# Editing a nanobody against a Bacteroidota N-acetyltransferase

Our target was an N-acetyltransferase from Bacteroidota: MNSITYIPQDKDAFALEENGERIAEMIVDIKNGVLSVYHTGVLESAQGRGVGTSLIDAMVAHAREHQLKVFTFCPFVKRHFQRHAFEYADVWLKEE

The starting nanobody, numbered sequentially along its chain, was: QVQLVESGGGLVQPGGSLRLSCAASGFTSSVNFVAWFRQAPGKEREGVSWLILSVDYKTYVDSVKDRFTISRHNANNTVYLQMNMLKPEDTAIYYCAAATEAGFLESPSSYKYWGQGTQVTVSS

Backbone model:
Amino acid sequence: MNSITYIPQDKDAFALEENGERIAEMIVDIKNGVLSVYHTGVLESAQGRGVGTSLIDAMVAHAREHQLKVFTFCPFVKRHFQRHAFEYADVWLKEE
Amino acid sequence: QVQLVESGGGLVQPGGSLRLSCAASGFTSSVNFVAWFRQAPGKEREGVSWLILSVDYKTYVDSVKDRFTISRHNANNTVYLQMNMLKPEDTAIYYCAAATEAGFLESPSSYKYWGQGTQVTVSS
């Protein structure tokens, strides 16, 4: 049975692996208490399975655990935060 | 159709510098991802540096960090790789690659457009 395995990474990326194969990544940079999200990539075959949202959940959990604020350069994450603004008010570093 | 042309390669002594250029032409307005890859004789093609144009995100393979700098000039659709403190292990054919969309930033399979390469040789 195949399963989705999340392998957290430090300040460079969050990656989701399935059967040893990376199926999604979120490119970040952590600096001065801010986690900036630059890019979210998901294999075409894995699209539509909620994988991008799973990466967001993992990234936000990491930010909350380490008292980081999240800046959303990545359009996918930005739209998700906008849609769920109340849920992310504690971590979302909005531009002005 | 996007066409990429690399230039700036050559022979240089260890410790020297070269600046590679990647000039883009054609339908370039949709390009958002640019990367430099290199391939030494008998080895697999490896990533060197990556740039996401829309957010000005830059990253480098660890072996070139602090020695190489990727940059761009919007006016002439050119991306540069400034290579300082060159070492013999930097000897390779350097390729510029570009994409409108990328799945995995660092994977060569994410890049649709490729230049023909420019040779860099670091030798005493």

Every structure here was predicted, and every change in binding was computed from those structures rather than measured.

## Valine 55 to tyrosine

The first variant changed valine 55 to tyrosine in the nanobody's CDR2 loop, and it was predicted to bind much more weakly than its parent, the starting design. The valine had rested against the target's Tyr38 and Phe73. With tyrosine, the complex could not be modelled reliably, so we could only infer that a spot suited to a small branched side chain had little room for a ring.

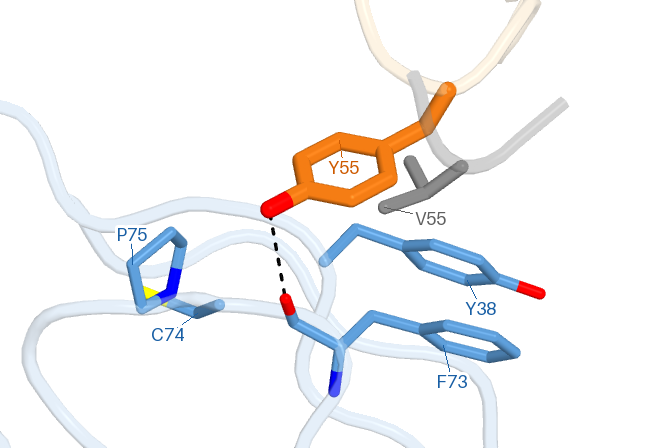
Valine 55 to tyrosine, with the old side chain in gray, the new one in orange, and target residues including Tyr38 and Phe73 in blue. In every panel, a dashed line is a polar contact in that particular model; the description keeps to bonds found in a majority of the models.

## Phenylalanine 104 to tyrosine

Over in CDR3, the next edit was phenylalanine 104 to tyrosine, and predicted affinity decreased sharply. The phenylalanine had lain across Arg22, Ile23, Ala24 and Glu25 on a target strand, and had also reached Leu43. Tyrosine added only a hydroxyl, yet left the nanobody's placement uncertain. Perhaps that polar tip was costly to bury, or simply made the side chain too long.

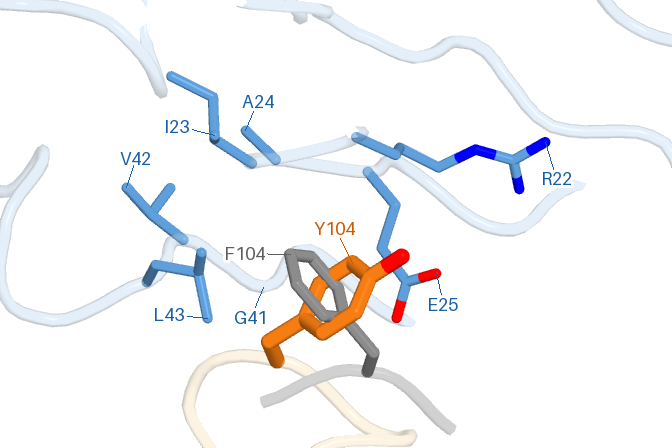
Phenylalanine 104 to tyrosine, beside the target's Arg22 through Glu25 and Gly41 through Leu43.

## Phenylalanine 104 to tryptophan

With phenylalanine 104 to tryptophan, computed binding went far down. Again there was no trustworthy arrangement to compare with the parent's packing along the target strand. Both replacements were larger than phenylalanine and both carried a polar group, which suggested a site with limited space, little tolerance for polarity, or both.

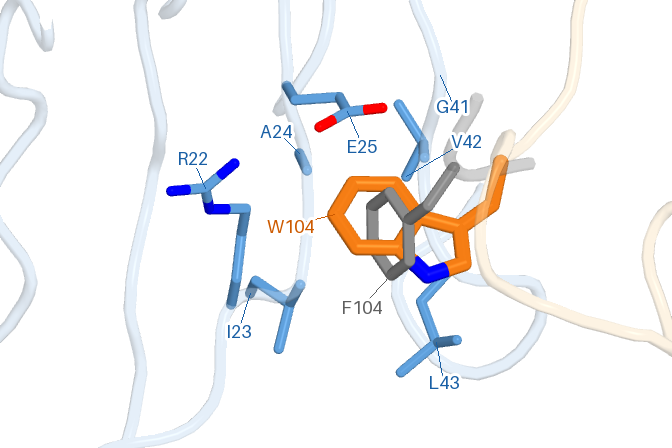
Phenylalanine 104 to tryptophan, with target residues including Arg22, Ala24, Glu25 and Leu43.

## Tyrosine 57 to proline

Back in CDR2, changing tyrosine 57 to proline brought a large decrease in predicted affinity. The tyrosine had leaned on the target's Ile27 and Tyr38, and the variant gave no dependable picture of the complex. Proline lacks the broad aromatic face and also restricts the backbone, so either lost packing or a distorted loop could have been responsible.

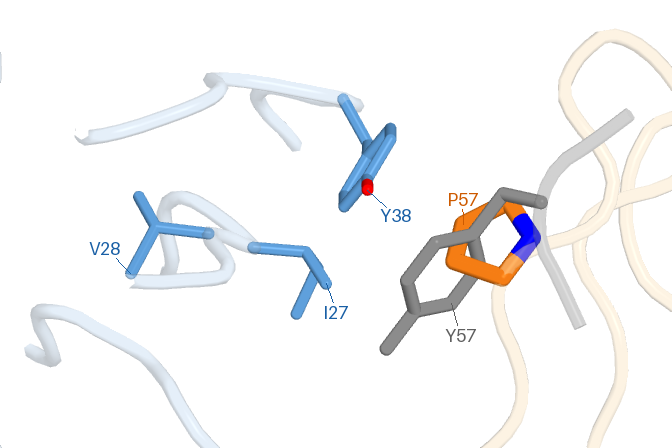
Tyrosine 57 to proline, near the target's Ile27, Val28 and Tyr38.

## Phenylalanine 33 to serine

In CDR1, phenylalanine 33 to serine gave a variant predicted to bind far more weakly. The parent's ring had sat against the target's His39, a residue also contacted from CDR2 and CDR3. Where the variant would sit was unclear, but a small polar serine probably left a gap beside that histidine. The starting design remained the parent.

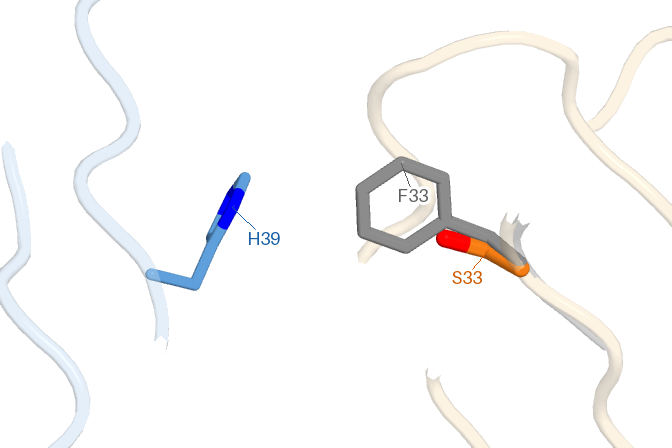
Phenylalanine 33 to serine beside the target's His39, with the variant superimposed on the parent's pose.

## Glycine 103 to leucine

In CDR3, glycine 103 to leucine gave a variant predicted to bind more tightly. The glycine had offered a backbone hydrogen bond to the target's His39. Leucine gave up that bond but settled against the target's Gly41, Val42 and Leu43, while the binder's Leu105 gained contact with the target's Ile27.

The likely lesson was that covering this largely nonpolar patch, which glycine had no side chain to reach, was worth more than the hydrogen bond. The edit was carried forward, and this variant became the parent.

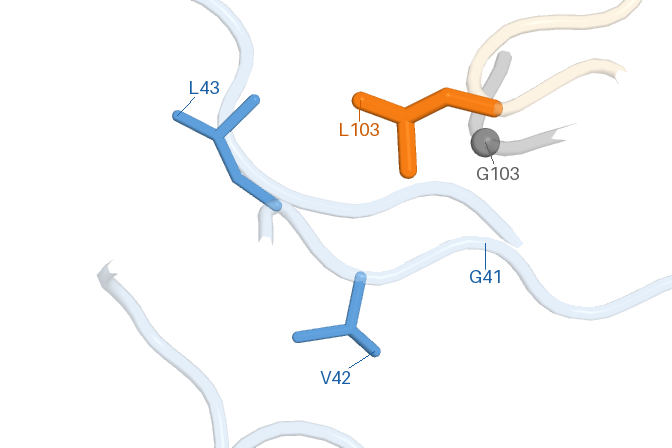
Glycine 103 to leucine, with the target's Gly41, Val42 and Leu43.

## Phenylalanine 104 to tyrosine, alongside Leu103

On the new parent, phenylalanine 104 to tyrosine sent computed binding steeply down. This time we had contacts to inspect. The tyrosine formed a hydrogen bond to the backbone of the target's Arg22 and still lay against Arg22 and Glu25, but it lost Ile23, Ala24 and Leu43. Satisfying the hydroxyl apparently drew the ring away from its nonpolar partners, a poor trade for the new bond.

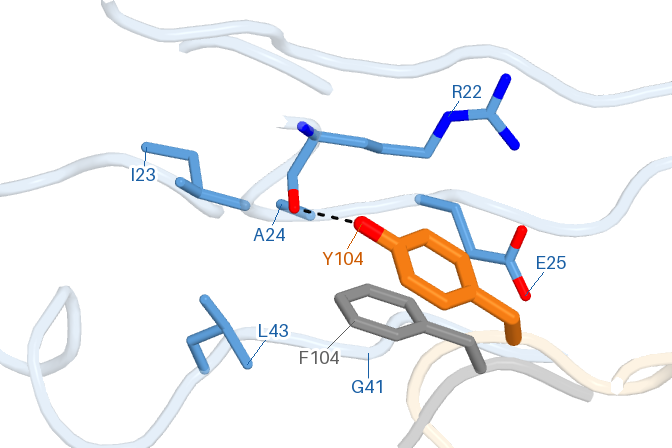
Phenylalanine 104 to tyrosine, among the target's Arg22 through Glu25, Gly41 and Leu43.

## Tryptophan 50 to glutamine

Predicted affinity decreased greatly when the edit was tryptophan 50 to glutamine, in CDR2. The contacts did not explain this one: the tryptophan had no consistent contact with the target, and the variant could not be placed with any confidence. A large aromatic residue can brace neighbouring loops from within a nanobody, and that may have been its role.

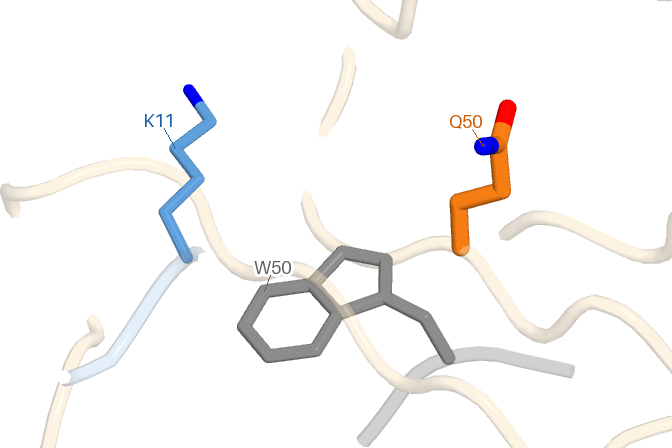
Tryptophan 50 to glutamine, shown with the target's Lys11.

## Threonine 59 to glutamate

Further along CDR2 came threonine 59 to glutamate, and computed binding went down a long way. The threonine had touched the target's Lys11, so you might have expected a salt bridge. Instead, the glutamate found no lasting partner, and the binder's Glu106 ended up near the target's Glu25. Lost packing and repulsion between those like charges plausibly both contributed.

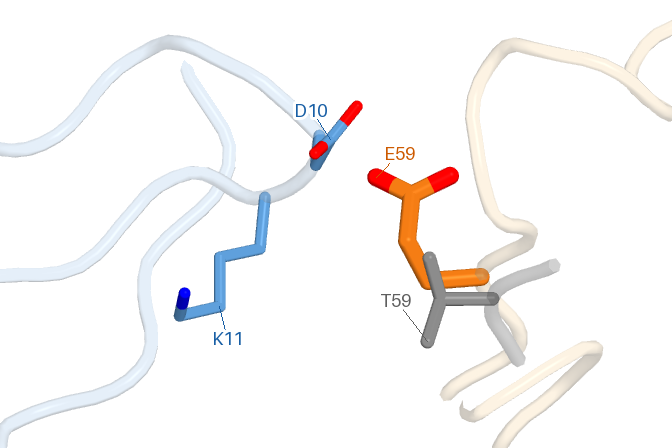
Threonine 59 to glutamate, near the target's Asp10 and Lys11.

## Threonine 59 to leucine

The variant carrying threonine 59 to leucine was predicted to bind more weakly. Leucine kept the contact with the target's Lys11, which may be why it cost less than glutamate had. The contacts did not reveal why it fell short of threonine, although both results were consistent with a preference for a short side chain.

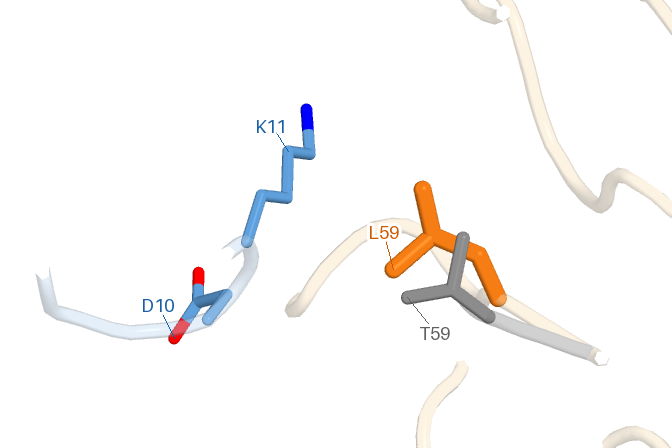
Threonine 59 to leucine, near the target's Asp10 and Lys11.

## Phenylalanine 33 to isoleucine

Changing phenylalanine 33 to isoleucine, in CDR1, decreased predicted affinity substantially. As with serine, removing the ring that met the target's His39 left no reliable model of the complex. Since isoleucine is thoroughly hydrophobic, greasiness alone seemed insufficient, and the histidine probably needed the reach or flat face of an aromatic partner.

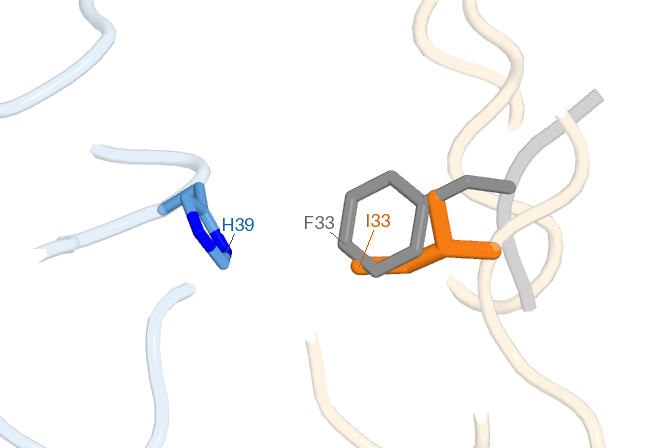
Phenylalanine 33 to isoleucine, beside the target's His39.

## Phenylalanine 104 to leucine

Changing phenylalanine 104 to leucine, in CDR3, increased predicted affinity. Leucine held on to the target's Arg22, Ala24, Glu25 and Leu43 while letting go of Ile23. Elsewhere, the binder's framework residue Tyr60 gained a backbone hydrogen bond to the target's Lys11. The binder's Leu103 and Leu105 lost touch with the target's Gly41 and Ile27, respectively.

So the prediction improved even as some packing disappeared. One reading was that a smaller, wholly nonpolar side chain fitted this site more comfortably than any of the rings and let the nanobody settle toward Lys11. This variant, with Leu103 and Leu104, became the parent.

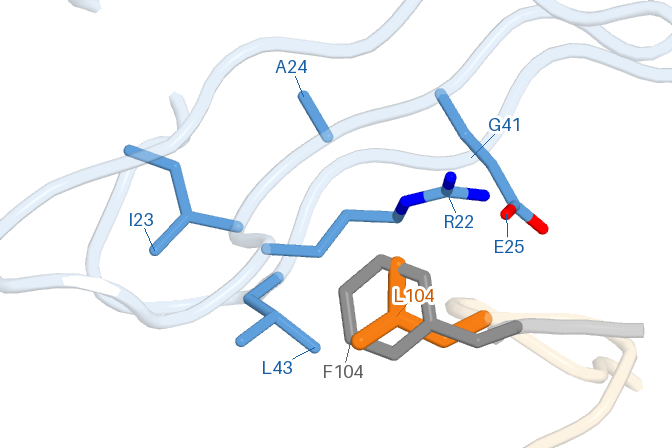
Phenylalanine 104 to leucine, among the target's Arg22 through Glu25, Gly41 and Leu43.

## Tyrosine 57 to tryptophan

Computed binding went down with tyrosine 57 to tryptophan. The larger CDR2 ring still met the target's Ile27 and Tyr38, and the binder's Leu105 regained its contact with Ile27. However, the hydrogen bond from the binder's Tyr60 to the target's Lys11 was gone. The extra bulk may have nudged this part of the nanobody out of position.

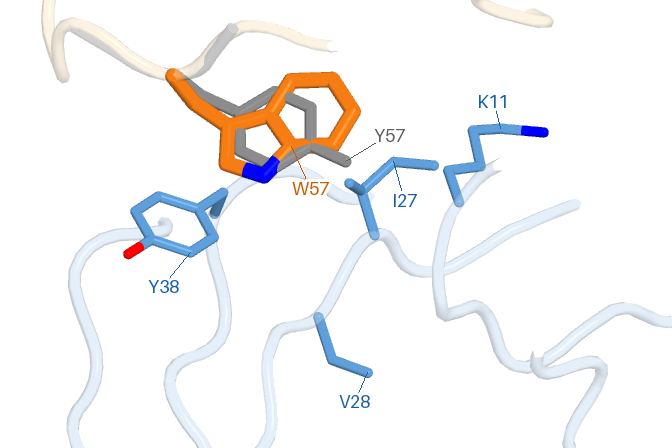
Tyrosine 57 to tryptophan, with the target's Lys11, Ile27, Val28 and Tyr38.

## Isoleucine 52 to aspartate

The next variant, isoleucine 52 to aspartate in CDR2, was predicted to bind much more weakly. Isoleucine had pressed against the target's His39, whereas aspartate only grazed Tyr38 and His39. A new contact between the binder's Asp62 and the target's Asp10 did not make up the difference. The edit probably both removed nonpolar packing and put a charge where water could not easily reach it.

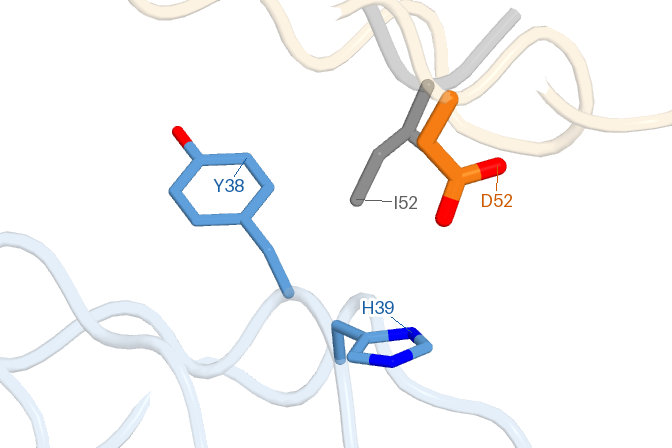
Isoleucine 52 to aspartate, next to the target's Tyr38 and His39.

## Leucine 105 to phenylalanine

For leucine 105 to phenylalanine, in CDR3, predicted affinity decreased. The backbone hydrogen bond to the target's Glu25 survived, and the ring even added packing against Ile27, so the contacts offered no clear explanation. Crowding was a possibility, and in any case touching more of the target did not guarantee a better prediction.

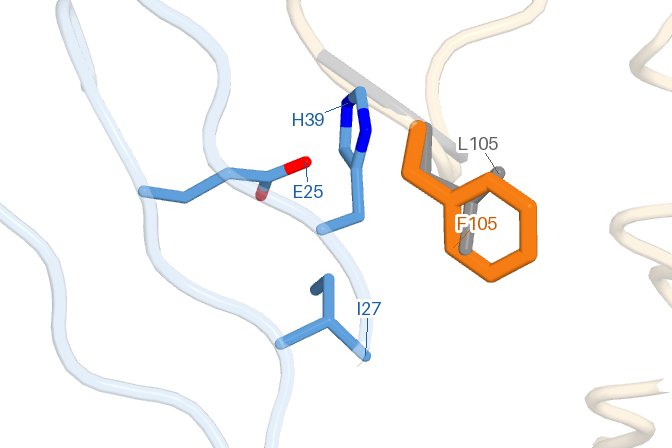
Leucine 105 to phenylalanine, with the target's Glu25, Ile27 and His39.

## Leucine 104 to isoleucine

Leucine 104 to isoleucine left computed binding essentially unchanged. Isoleucine kept the target's Arg22, Ala24, Glu25 and Leu43 as neighbours and added Ile23. These side chains have the same size and differ in where they branch, so the site seemed to care more about moderate nonpolar bulk than exact shape. The parent kept its leucine.

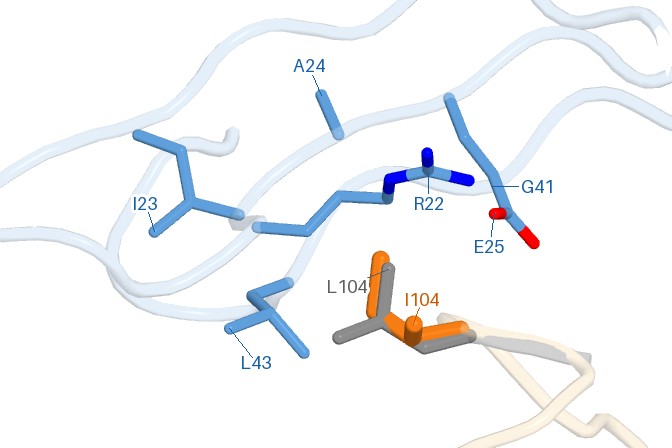
Leucine 104 to isoleucine, among the target's Arg22 through Glu25, Gly41 and Leu43.

## Isoleucine 52 to tyrosine

With isoleucine 52 to tyrosine, predicted affinity decreased steeply. The tyrosine still lay against the target's His39, but the surrounding interface changed. The binder lost the backbone hydrogen bonds from its Ala102 to His39 and from its Tyr60 to the target's Lys11, and its Leu103 came away from the target's Leu43.

New contacts from the binder's Leu104 and Leu105, to the target's Ile23 and His39 respectively, did not compensate. Taken with the aspartate result, this suggested that position 52 needed to be both nonpolar and compact.

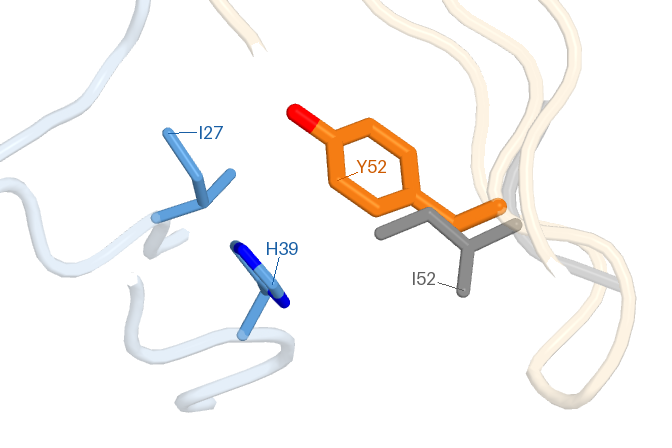
Isoleucine 52 to tyrosine, next to the target's Ile27 and His39.

## Glutamate 106 to tryptophan

In CDR3, glutamate 106 to tryptophan made computed binding go down. The glutamate had lain against the target's Lys11 and formed a salt bridge with it. Tryptophan made no persistent contact, and the binder's Tyr60 also lost its bond to that lysine. The binder's Trp50, Tyr57 and Leu105 picked up the target's Ile27, Asp29 and His39, respectively, but the polar hold on Lys11 appeared to matter more.

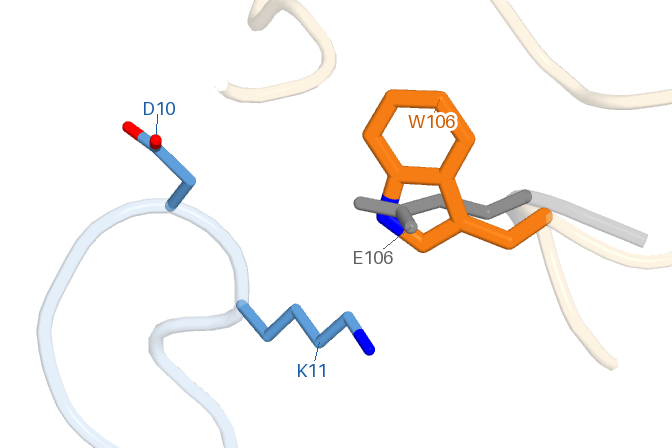
Glutamate 106 to tryptophan, near the target's Asp10 and Lys11.

## Tyrosine 57 to asparagine

Tyrosine 57 to asparagine produced a variant predicted to bind far more weakly. Asparagine still reached the target's Tyr38 but not Ile27, and the bond from the binder's Tyr60 to the target's Lys11 disappeared. In CDR3, Leu104 gained the target's Ile23, and Leu105 gained Ile27 and His39. Those additions apparently could not stand in for a ring spanning Ile27 and Tyr38.

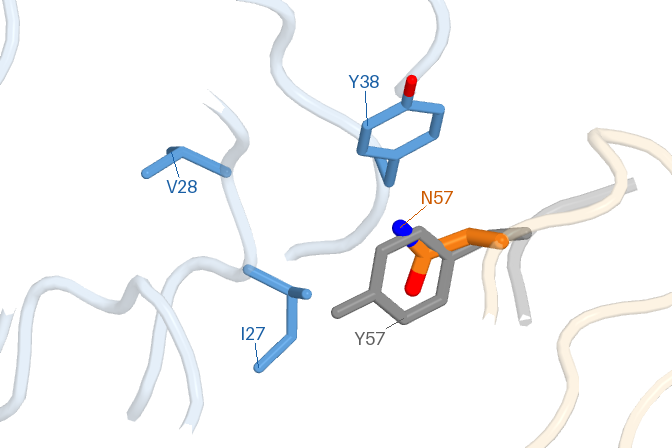
Tyrosine 57 to asparagine, near the target's Ile27, Val28 and Tyr38.

## The final design and what the predictions favored

The best design carried glycine 103 to leucine and phenylalanine 104 to leucine. It was predicted to bind much more tightly than the starting nanobody, and its interface was modelled with confidence.

Its sequence was: QVQLVESGGGLVQPGGSLRLSCAASGFTSSVNFVAWFRQAPGKEREGVSWLILSVDYKTYVDSVKDRFTISRHNANNTVYLQMNMLKPEDTAIYYCAAATEALLLESPSSYKYWGQGTQVTVSS

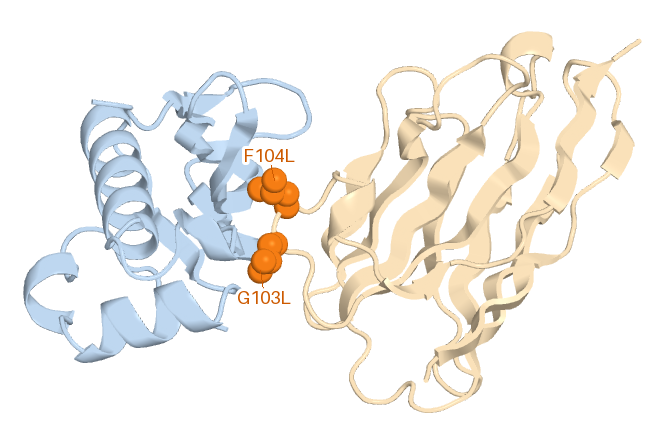
The whole final complex, with the target in pale blue, the binder in pale orange, and the edited Leu103 and Leu104 side chains as orange spheres.

So what did this target want? In CDR3, the predictions favored medium-sized aliphatic side chains: leucine at 103 to cover the target's Val42 and Leu43, and leucine or isoleucine at 104 against Arg22, Ala24, Glu25 and Leu43. On either side, the binder's Ala102 and Leu105 made backbone hydrogen bonds to the target's His39 and Glu25.

Around the target's His39, they favored the binder's aromatic Phe33 and compact, nonpolar Ile52. A small Val55 suited the target's Tyr38 and Phe73, and tyrosine at 57 suited Ile27 and Tyr38. At the charged target loop, Lys11 was held by the binder's Thr59, Tyr60 and acidic Glu106. The neighbouring Asp10 formed a salt bridge with the binder's Lys65 but also lay near its like-charged Asp62, and neither of those binder positions was tested.

The predictions argued against larger rings at 52, 55, 57, 104 and 105, against removing the rings at 33, 50 and 57, against negative charge at 52 or 59, and against giving up the salt bridge at 106. What they favored was covering available nonpolar surface with side chains just large enough to fit, while keeping the interactions with the target's Lys11 and the packing around its His39.